Substitutions in an antibody Fv against a Thiocapsa sporulation domain protein

Target, a sporulation domain protein from unclassified Thiocapsa: MPTSTTGKGFAVQVGSFKRAADAERLKAELALLGISSRVEVATVPGGDTYHRVRTGPYADKAAVEKVRALLKRNGKDAMTIPIK

Starting Fv: VH: QVQLVQSGAEVKKPGASVKVSCKASGYTFTRYNISWVRQAPGQGIEWMGWINPKSGDTNYAQKVQGRVTMTTDRSTSTAYMDLRSLRSDDTAVYYCAREHPLLGGGPPSETYTQVWGQGTTVTVSS VL: DVVMTQSPLSLPVTLGQPASISCRSSQSLLLVGLIALLNWFQQRPGQSPRRLIYKIINRDSGVPDRFSGSGSGTDFTLKISRVEAEDVGFYYCMQDFDEPPTFGGGTKVEIK

Backbone model:
Amino acid sequence: MPTSTTGKGFAVQVGSFKRAADAERLKAELALLGISSRVEVATVPGGDTYHRVRTGPYADKAAVEKVRALLKRNGKDAMTIPIK
Amino acid sequence: QVQLVQSGAEVKKPGASVKVSCKASGYTFTRYNISWVRQAPGQGIEWMGWINPKSGDTNYAQKVQGRVTMTTDRSTSTAYMDLRSLRSDDTAVYYCAREHPLLGGGPPSETYTQVWGQGTTVTVSS
Amino acid sequence: DVVMTQSPLSLPVTLGQPASISCRSSQSLLLVGLIALLNWFQQRPGQSPRRLIYKIINRDSGVPDRFSGSGSGTDFTLKISRVEAEDVGFYYCMQDFDEPPTFGGGTKVEIK
């Protein structure tokens, strides 16, 4: 899939993992709740690679808060990520 | 076999409190939230709140906020709902229910099934 | 709070015939990347509620395939393809999309 980020709105990051398998497990769990997500890979300064599980983009903070409330109820405190 | 067994019926006077228990068996207690709902006689179903037995996090319906406390005891796999300052309009059957598996527990190999307790009748009358 | 409105309130049916129950939400349950958390419950006389359908169309474990759900946005339907005597009772839709979760007012299914 080509990169689909348009740079508008917000994403919600549900987890960040050193192992890809852990990110894929969370993605599968989210799918069971009916939440579409993706794994974005980032390498930080110092060479560590992280597998970030994100959902969105969402157009506004009201949509983000609905998703964050659902995630919180299901045991996850998620981060809001502005998309440029 | 997944089961939620609630404590017996209660008759209370206005101003008293009631604590309803919900004993879980047949599954890993800390993997699922417990929610509480109630149903007044001849009425629909009203959500009261949920508790996460792993973290202790709760969320309460605004109508009962300040009067309800939900707790769990992991050693007995039991959830509790304590409703204080009872009023006649708190007369209802109270149910506990098992929610979806909490995120982060690993690949979901368990059947996705919501399970309800048998209900606890609480009657508030003078 | 999201208001869930059911119709009809009472549904007399003939054994073996289809039944259909409508549920409308006061707000759209549509959000990008999220399947609407619209559920259907059955409550037989004297029993606890039992979830029949979750996420609009999915039957819970042990629910007969004569029950089906459909809909999107604000309009949702529960269908029973052939009503059996054991299907008597109340049926509730429920949204678990916005906090607080809210239920419809119920539909009484009875044999005429």
């Amino acid at each position: 899939m080509p990169t689909s980020t348009t740079g508008k709105g917000f994403a919600v990051q549900v987890g960040s993992f050193k192992r890809a398998a852990d990110a894929e497990r969370l993605k599968a769990e989210l799918a069971l709740l009916g939440i579409s997500s993706r794994v974005e890979v980032a390498t930080v300064p110092g060479g560590d690679t992280y597998h970030r599980v994100r959902t969105g983009p969402y157009a506004d903070k009201a949509a983000v808060e609905k998703v964050r409330a659902l995630l919180k109820r299901n045991g996850k405190d998620a981060m809001t990520i502005p998309i440029k | 076999q997944v089961q939620l067994v609630q404590s017996g019926a209660e008759v209370k006077k206005p101003g008293a409190s009631v604590k309803v228990s919900c004993k879980a068996s047949g599954y890993t207690f800390t993997r699922y939230n417990i929610s509480w709902v109630r149903q007044a006689p001849g009425q629909g179903i009203e959500w009261m709140g949920w508790i996460n037995p792993k973290s202790g996090d709760t969320n309460y319906a605004q109508k009962v906020q300040g009067r309800v406390t939900m707790t769990t005891d992991r050693s007995t796999s039991t959830a509790y709902m304590d409703l204080r300052s009872l009023r006649s309009d708190d007369t209802a059957v109270y149910y506990c229910a098992r929610e979806h598996p909490l995120l982060g527990g690993g690949p979901p190999s368990e059947t996705y099934t919501q399970v309800w307790g048998q209900g606890t009748t609480v009657t508030v009358s003078s | 709070d999201v208001v869930m409105t059911q119709s009809p309130l009472s549904l007399p049916v003939t054994l073996g015939q289809p039944a259909s129950i409508s549920c409308r939400s006061s707000q759209s349950l549509l959000l990008v990347g999220l399947i609407a958390l619209l559920n259907w419950f059955q409550q037989r006389p004297g029993q606890s509620p039992r979830r029949l359908i979750y996420k609009i169309i999915n039957r819970d474990s042990g629910v007969p395939d004569r029950f089906s759900g459909s809909g999107s946005g604000t309009d949702f339907t529960l269908k029973i393809s052939r009503v059996e005597a054991e299907d008597v009772g109340f049926y509730y839709c429920m949204q678990d999309f916005d906090e607080p979760p809210t239920f419809g007012g119920g539909t009484k299914v009875e044999i005429k």

The site spans two helical stretches, Leu26–Leu33 and Lys66–Asn74, their adjoining loops, and Thr55–Tyr58. Binder residues are marked HC (heavy chain) or LC (light chain), and unmarked residues are the target's. Numbering is sequential along each chain. All structures and outcomes here are computed, and none is measured.

The first design combines HC Leu102→Met, at a contact with Asn74, and LC Gly33→Ile, at a backbone hydrogen bond with Ser36. The pair is predicted to make the binder less sticky toward the target. HC Met102 still meets Asn74, but LC Ile33 loses the bond and only grazes Gly56 and Tyr58, a plausible cost. The parent sequence, which changes only when a design improves on it, remains the starting Fv.

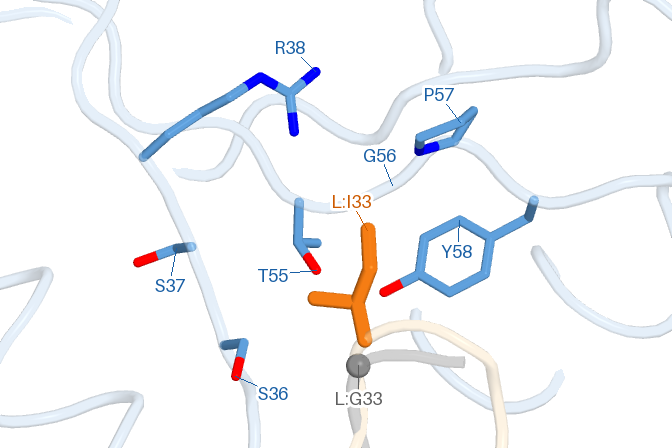
LC Gly33→Ile near Ser36, Gly56 and Tyr58, with the old side chain gray, the new one orange and target residues blue. Each close-up shows one of several predicted models, with close polar atoms joined by dashes; a bond that most other predictions lack is treated as absent in the text.

HC Gly106→Arg alters a residue that brushes Arg25 and Glu29. The variant is predicted to be affinity-preserving. The arginine only skims Glu29 and forms no salt bridge, which may be why its charge adds nothing.

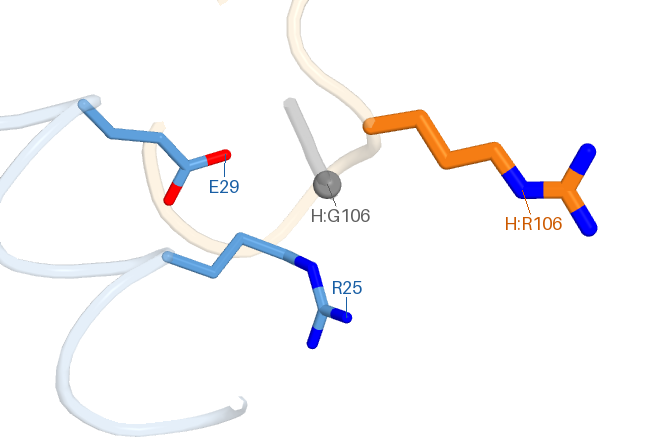
HC Gly106→Arg beside Arg25 and Glu29.

HC Asp57→Asn and LC Asp98→Gly replace the salt-bridge partners of Lys72 and Lys66, respectively. This design is expected to associate about as readily as the parent sequence. Neither new residue holds a steady contact, so the bridges seem to contribute little, perhaps because water competes for the charges.

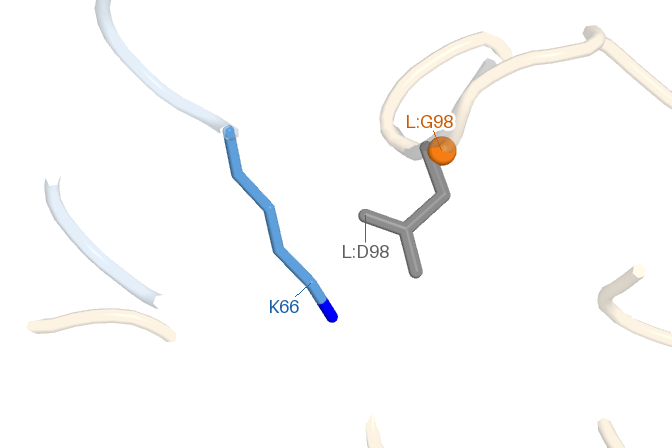
LC Asp98→Gly beside Lys66.

Next come HC Gly106→Pro, at the edge of Arg25 and Glu29, and LC Leu34→Phe, where leucine rests on Ile35 and Leu70. The prediction is no gain, no loss. The proline grazes Arg25, while the phenylalanine keeps both contacts and adds Tyr58 and Val67. The wider packing brings no evident benefit in this pairing.

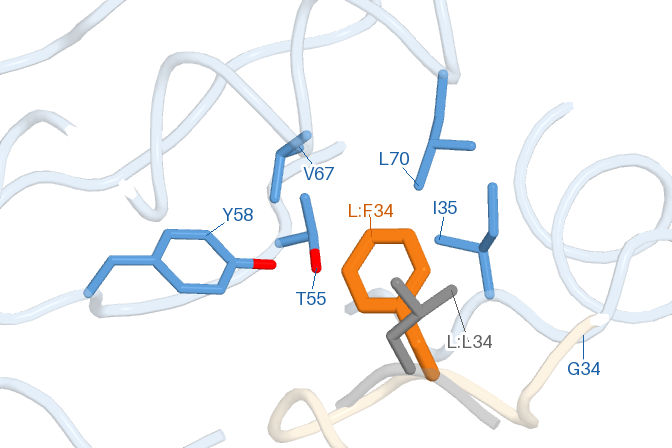
LC Leu34→Phe among Ile35, Tyr58, Val67 and Leu70.

HC Trp50→Glu, HC Glu99→Gln and LC Asp96→Trp all surround Arg73, which lies against the tryptophan and pairs with both acids. Together they render the modelled binder far less sticky, and it cannot be placed reliably on the target. Dismantling the arginine's aromatic and acidic surroundings is the likely cause, though no single substitution can be blamed.

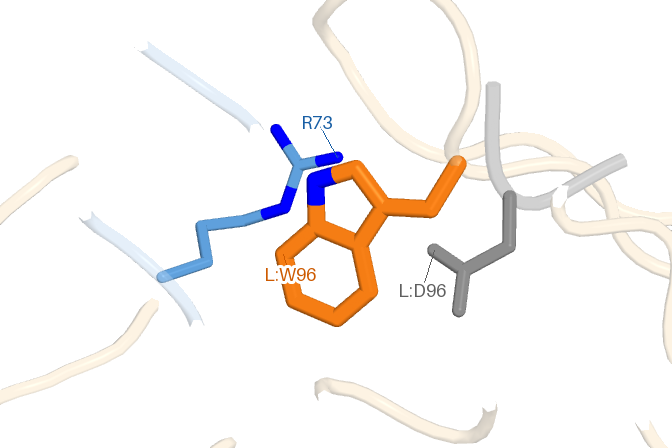
LC Asp96→Trp beside Arg73.

HC Leu102→Ile, HC Pro108→Val and LC Glu99→Asp change residues that respectively contact Asn74, contact Leu32 and brush Arg73. The variant is computed to be affinity-lowering. The isoleucine only skims Glu29, Asn74 and Gly75, the valine has no stable contact, and the aspartate stays marginal. The lost packing probably outweighs a new contact between LC Lys55 and Leu32.

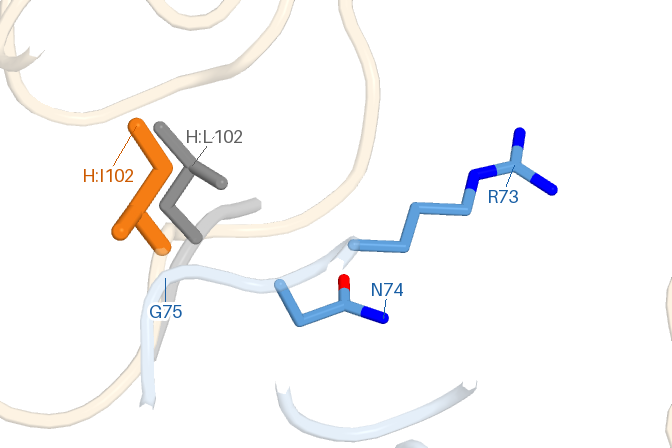
HC Leu102→Ile near Arg73, Asn74 and Gly75.

In the next design, HC Asn52→Gln sits at the fringe of Gly75, HC Leu102→Tyr at the Asn74 contact, and LC Phe97→Trp at a contact with Lys66. It is predicted to associate less readily than the parent sequence. The glutamine hydrogen-bonds to the backbone of Lys72 and Arg73, the tyrosine covers Asn74 and Gly75, and the tryptophan keeps Lys66. These contacts do not explain the decline.

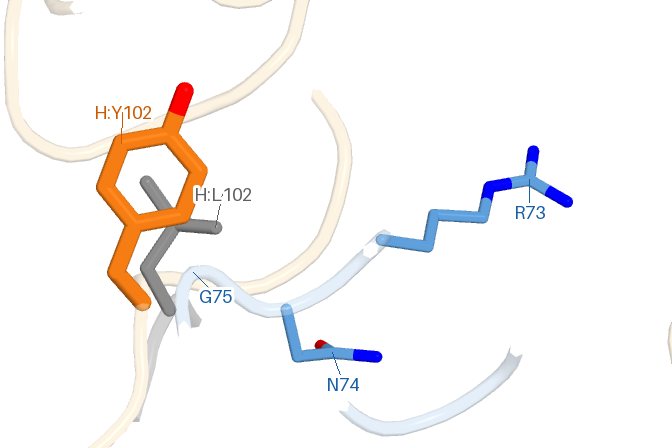
HC Leu102→Tyr near Arg73, Asn74 and Gly75.

HC Leu103→His replaces a residue nestled among Leu26, Glu29, Leu30, Leu33, Asn74 and Lys76, with a backbone bond to Asn74. LC Asp98→Glu lengthens the partner of Lys66. This one is a drop, with far worse predicted binding and no dependable pose. A polar ring probably suits the leucine-rich pocket poorly, especially as LC Asp98 has already tolerated a change.

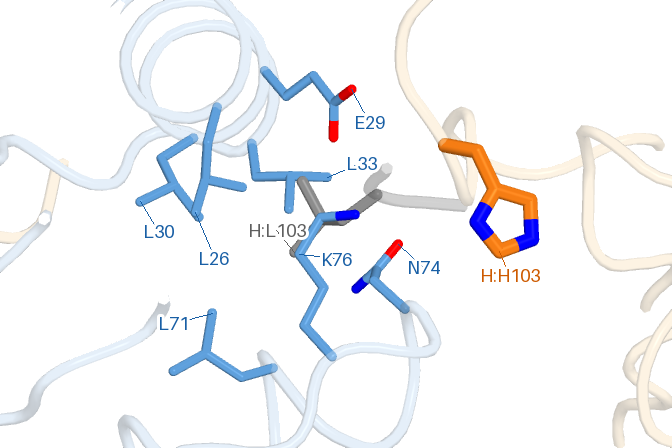
HC Leu103→His among Leu26, Leu30, Leu33 and Asn74.

HC Gly104→Tyr changes a residue whose backbone bonds to Glu29, and LC Val32→Ile one that brushes Pro57 and Tyr58. The modelled binder becomes less sticky. The tyrosine lies on Gly75 without the Glu29 bond, and the isoleucine remains peripheral. Losing that bond may cost more than a new one from HC His100 to Asn74 returns.

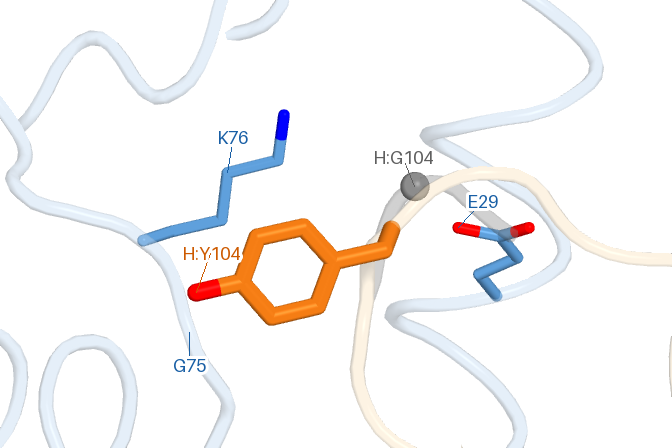
HC Gly104→Tyr near Glu29, Gly75 and Lys76.

HC Gly104→Glu alters the same partner of Glu29, while LC Asp96→Asn neutralizes a salt-bridge partner of Arg73. The pair is predicted to be affinity-lowering. The glutamate only grazes Glu29 and Lys76, and the asparagine holds Arg73 by a hydrogen bond alone. Either loss could be responsible, although HC Pro108 gains contact with Ala28 and Glu29.

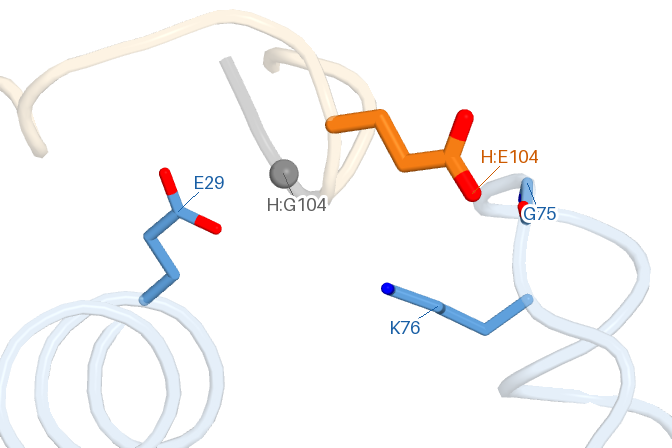
HC Gly104→Glu near Glu29, Gly75 and Lys76.

LC Pro101→Leu replaces a residue that scarcely reaches Arg73. The variant is expected to associate more readily and becomes the parent sequence. The leucine presses against Arg73, LC Asp96 adds a backbone hydrogen bond to it, and HC Pro107 meets Glu29. Closer enclosure of the arginine apparently outweighs the loss of its salt bridge with HC Glu99.

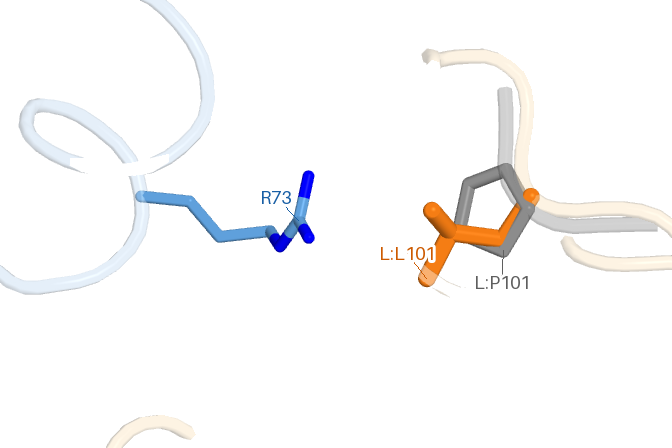
LC Pro101→Leu beside Arg73.

HC Asn33→Thr changes a hydrogen-bond partner of the Arg73 backbone, and LC Leu31→Ile a residue lying on Tyr58 and Ala63. This is a keeper, predicted to bind better, and both substitutions carry forward. The threonine preserves the bond, and the isoleucine retains only Tyr58, so the contacts leave the gain unexplained.

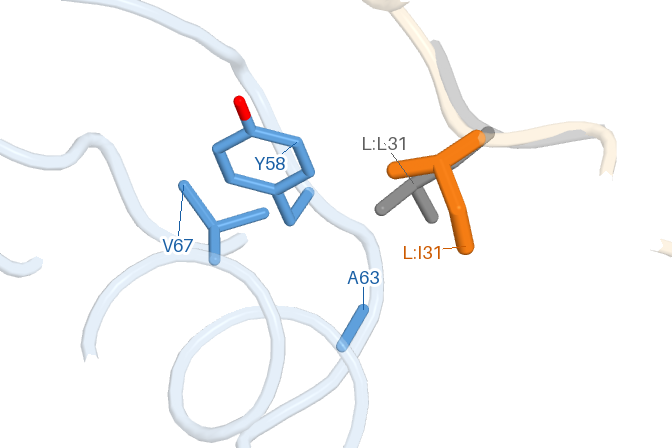
LC Leu31→Ile near Tyr58, Ala63 and Val67.

HC Thr33→Val and LC Gly33→Leu alter residues bonded to the backbones of Arg73 and Ser36, respectively. They leave the binder less sticky in the prediction. Both bonds disappear, and the leucine only skims Gly34, Ile35 and Leu70. LC Ile31 also leaves Tyr58, though LC Leu34 reaches Ser36. Valine lacks threonine's hydroxyl, and the missing bonds are a likely cause.

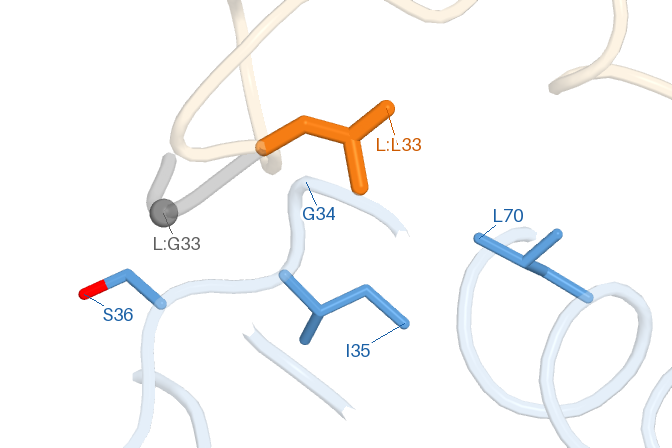
LC Gly33→Leu near Gly34, Ile35, Ser36 and Leu70.

HC Gly104→Pro, at the Glu29 bond, comes with LC Phe97→Tyr, whose ring now rests on Lys66, Val67 and Leu70. The variant is computed to be strongly affinity-lowering, and its pose is uncertain. Proline has no backbone NH to donate, and tyrosine brings a hydroxyl to a largely nonpolar patch, so either could be at fault.

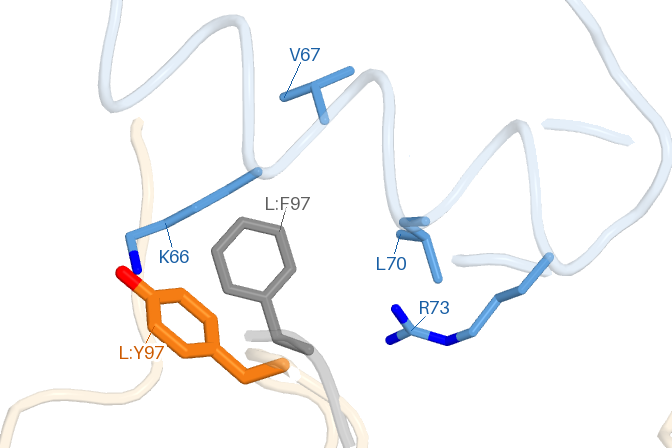
LC Phe97→Tyr near Lys66, Val67 and Leu70.

HC His100→Gly, HC Gly105→Glu and LC Gly33→Phe change residues that respectively contact Leu33, brush Glu29 and bond to Ser36. The design is predicted to associate more readily, and all three enter the parent sequence. HC Gly100 has no steady contact and HC Glu105 stays marginal, but LC Phe33 keeps the backbone bond and spreads over Ser36, Gly56, Pro57 and Tyr58. LC Leu34 shifts from Ile35 to Tyr58 and Val67, and HC Pro108 leaves Leu32. Unlike isoleucine or leucine here, the ring adds packing with the bond intact, a plausible but not isolated source of the gain.

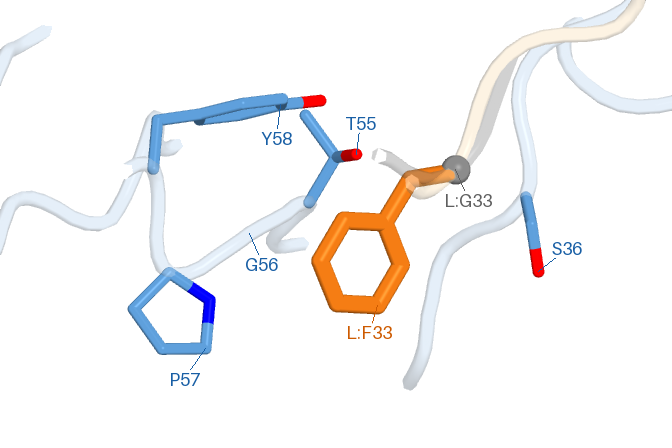
LC Gly33→Phe near Ser36, Gly56, Pro57 and Tyr58.

HC Trp50→Tyr shrinks a ring lying on Lys72 and Arg73, and LC Glu99→Leu removes an acid that now pairs with Arg73. Predicted binding shows no real gain or loss, so neither is kept. The tyrosine holds Arg73, while the leucine grazes Ala69 and Arg73. HC Asp57 no longer sits close to the like-charged Asp77, which may offset the lost contacts.

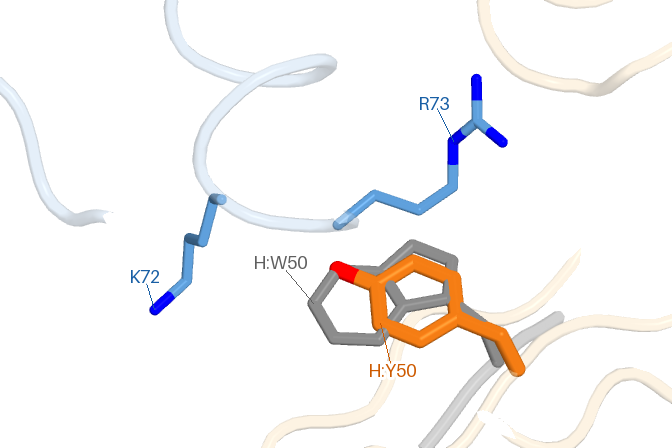
HC Trp50→Tyr beside Lys72 and Arg73.

HC Pro101→Gly changes a residue just touching Asn74, and LC Leu34→Ile one set against Tyr58 and Val67. The modelled binder is far less sticky. The glycine skims Leu33 and Asn74, and the isoleucine keeps only Val67. The backbone bond from HC Leu103 to Asn74 and the bridge from HC Asp57 to Lys72 both vanish. The proline may brace its loop, though the two effects cannot be separated.

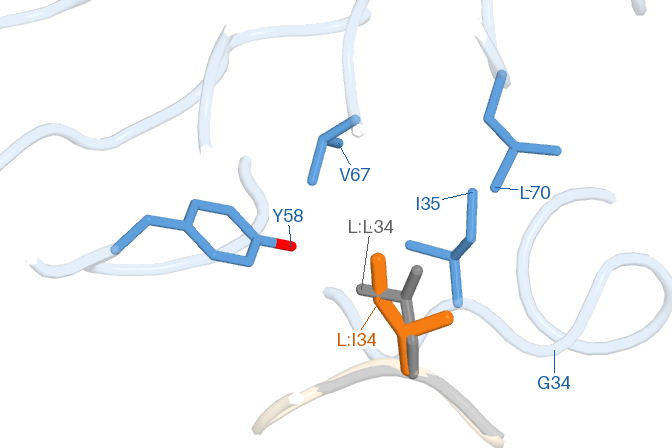
LC Leu34→Ile near Tyr58, Val67 and Leu70.

LC Leu34→Lys puts a charge at the contact with Tyr58 and Val67, and LC Asp98→Val removes the acid paired with Lys66. This is a drop, predicted to bind worse. The lysine moves to Ser36, the valine still touches Lys66, and LC Phe33 loses its hold on Ser36 and Gly56. New contacts from LC Gln27 to Lys66 and LC Val32 to Tyr58 do not compensate. The lysine probably unsettles this nonpolar patch.

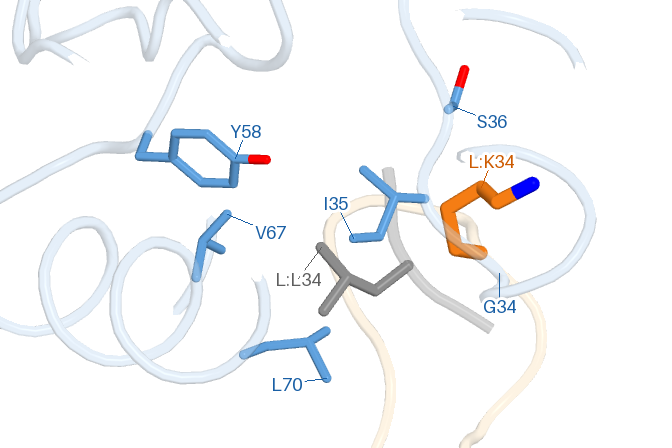
LC Leu34→Lys near Ser36, Tyr58 and Val67.

The best design carries HC Asn33→Thr, HC His100→Gly, HC Gly105→Glu, LC Leu31→Ile, LC Gly33→Phe and LC Pro101→Leu. It is predicted to bind far better than the starting Fv, with a confidently modelled interface.

Final Fv: VH: QVQLVQSGAEVKKPGASVKVSCKASGYTFTRYTISWVRQAPGQGIEWMGWINPKSGDTNYAQKVQGRVTMTTDRSTSTAYMDLRSLRSDDTAVYYCAREGPLLGEGPPSETYTQVWGQGTTVTVSS VL: DVVMTQSPLSLPVTLGQPASISCRSSQSLLIVFLIALLNWFQQRPGQSPRRLIYKIINRDSGVPDRFSGSGSGTDFTLKISRVEAEDVGFYYCMQDFDEPLTFGGGTKVEIK

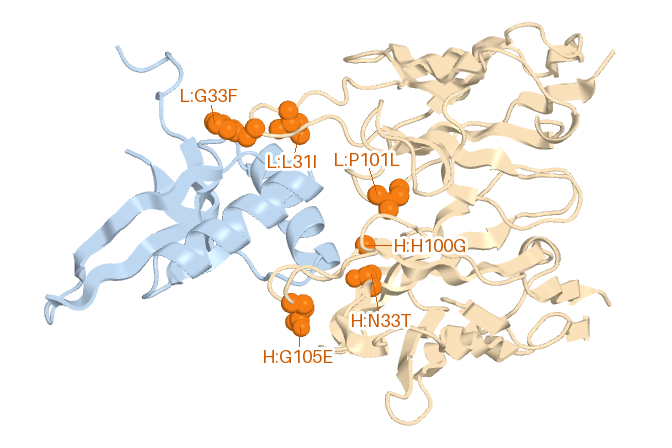
The final complex, with the target pale blue, the binder pale orange and side chains that differ from the start as orange spheres.

Against this target, the predictions favor enclosing Arg73 with an aromatic ring at HC 50, an acid at LC 96 and leucine at LC 101, while a small polar residue at HC 33 bonds to its backbone. Between the helices they favor leucines at HC 102 and HC 103, flanked by HC Pro101 and by HC Gly104, whose backbone bonds to Glu29. Around Tyr58, Val67 and Leu70 they favor nonpolar side chains: isoleucine at LC 31, leucine or phenylalanine at LC 34, and phenylalanine at LC 33 and LC 97.

The salt bridges to Lys66 and Lys72 appear dispensable. The predictions disfavor stripping Arg73 of several partners at once, placing polar groups on the nonpolar patches, and breaking the backbone bonds with Ser36, Glu29 or Asn74. Most of these preferences are inferred from combined substitutions, and among the gains only LC Pro101→Leu is seen on its own.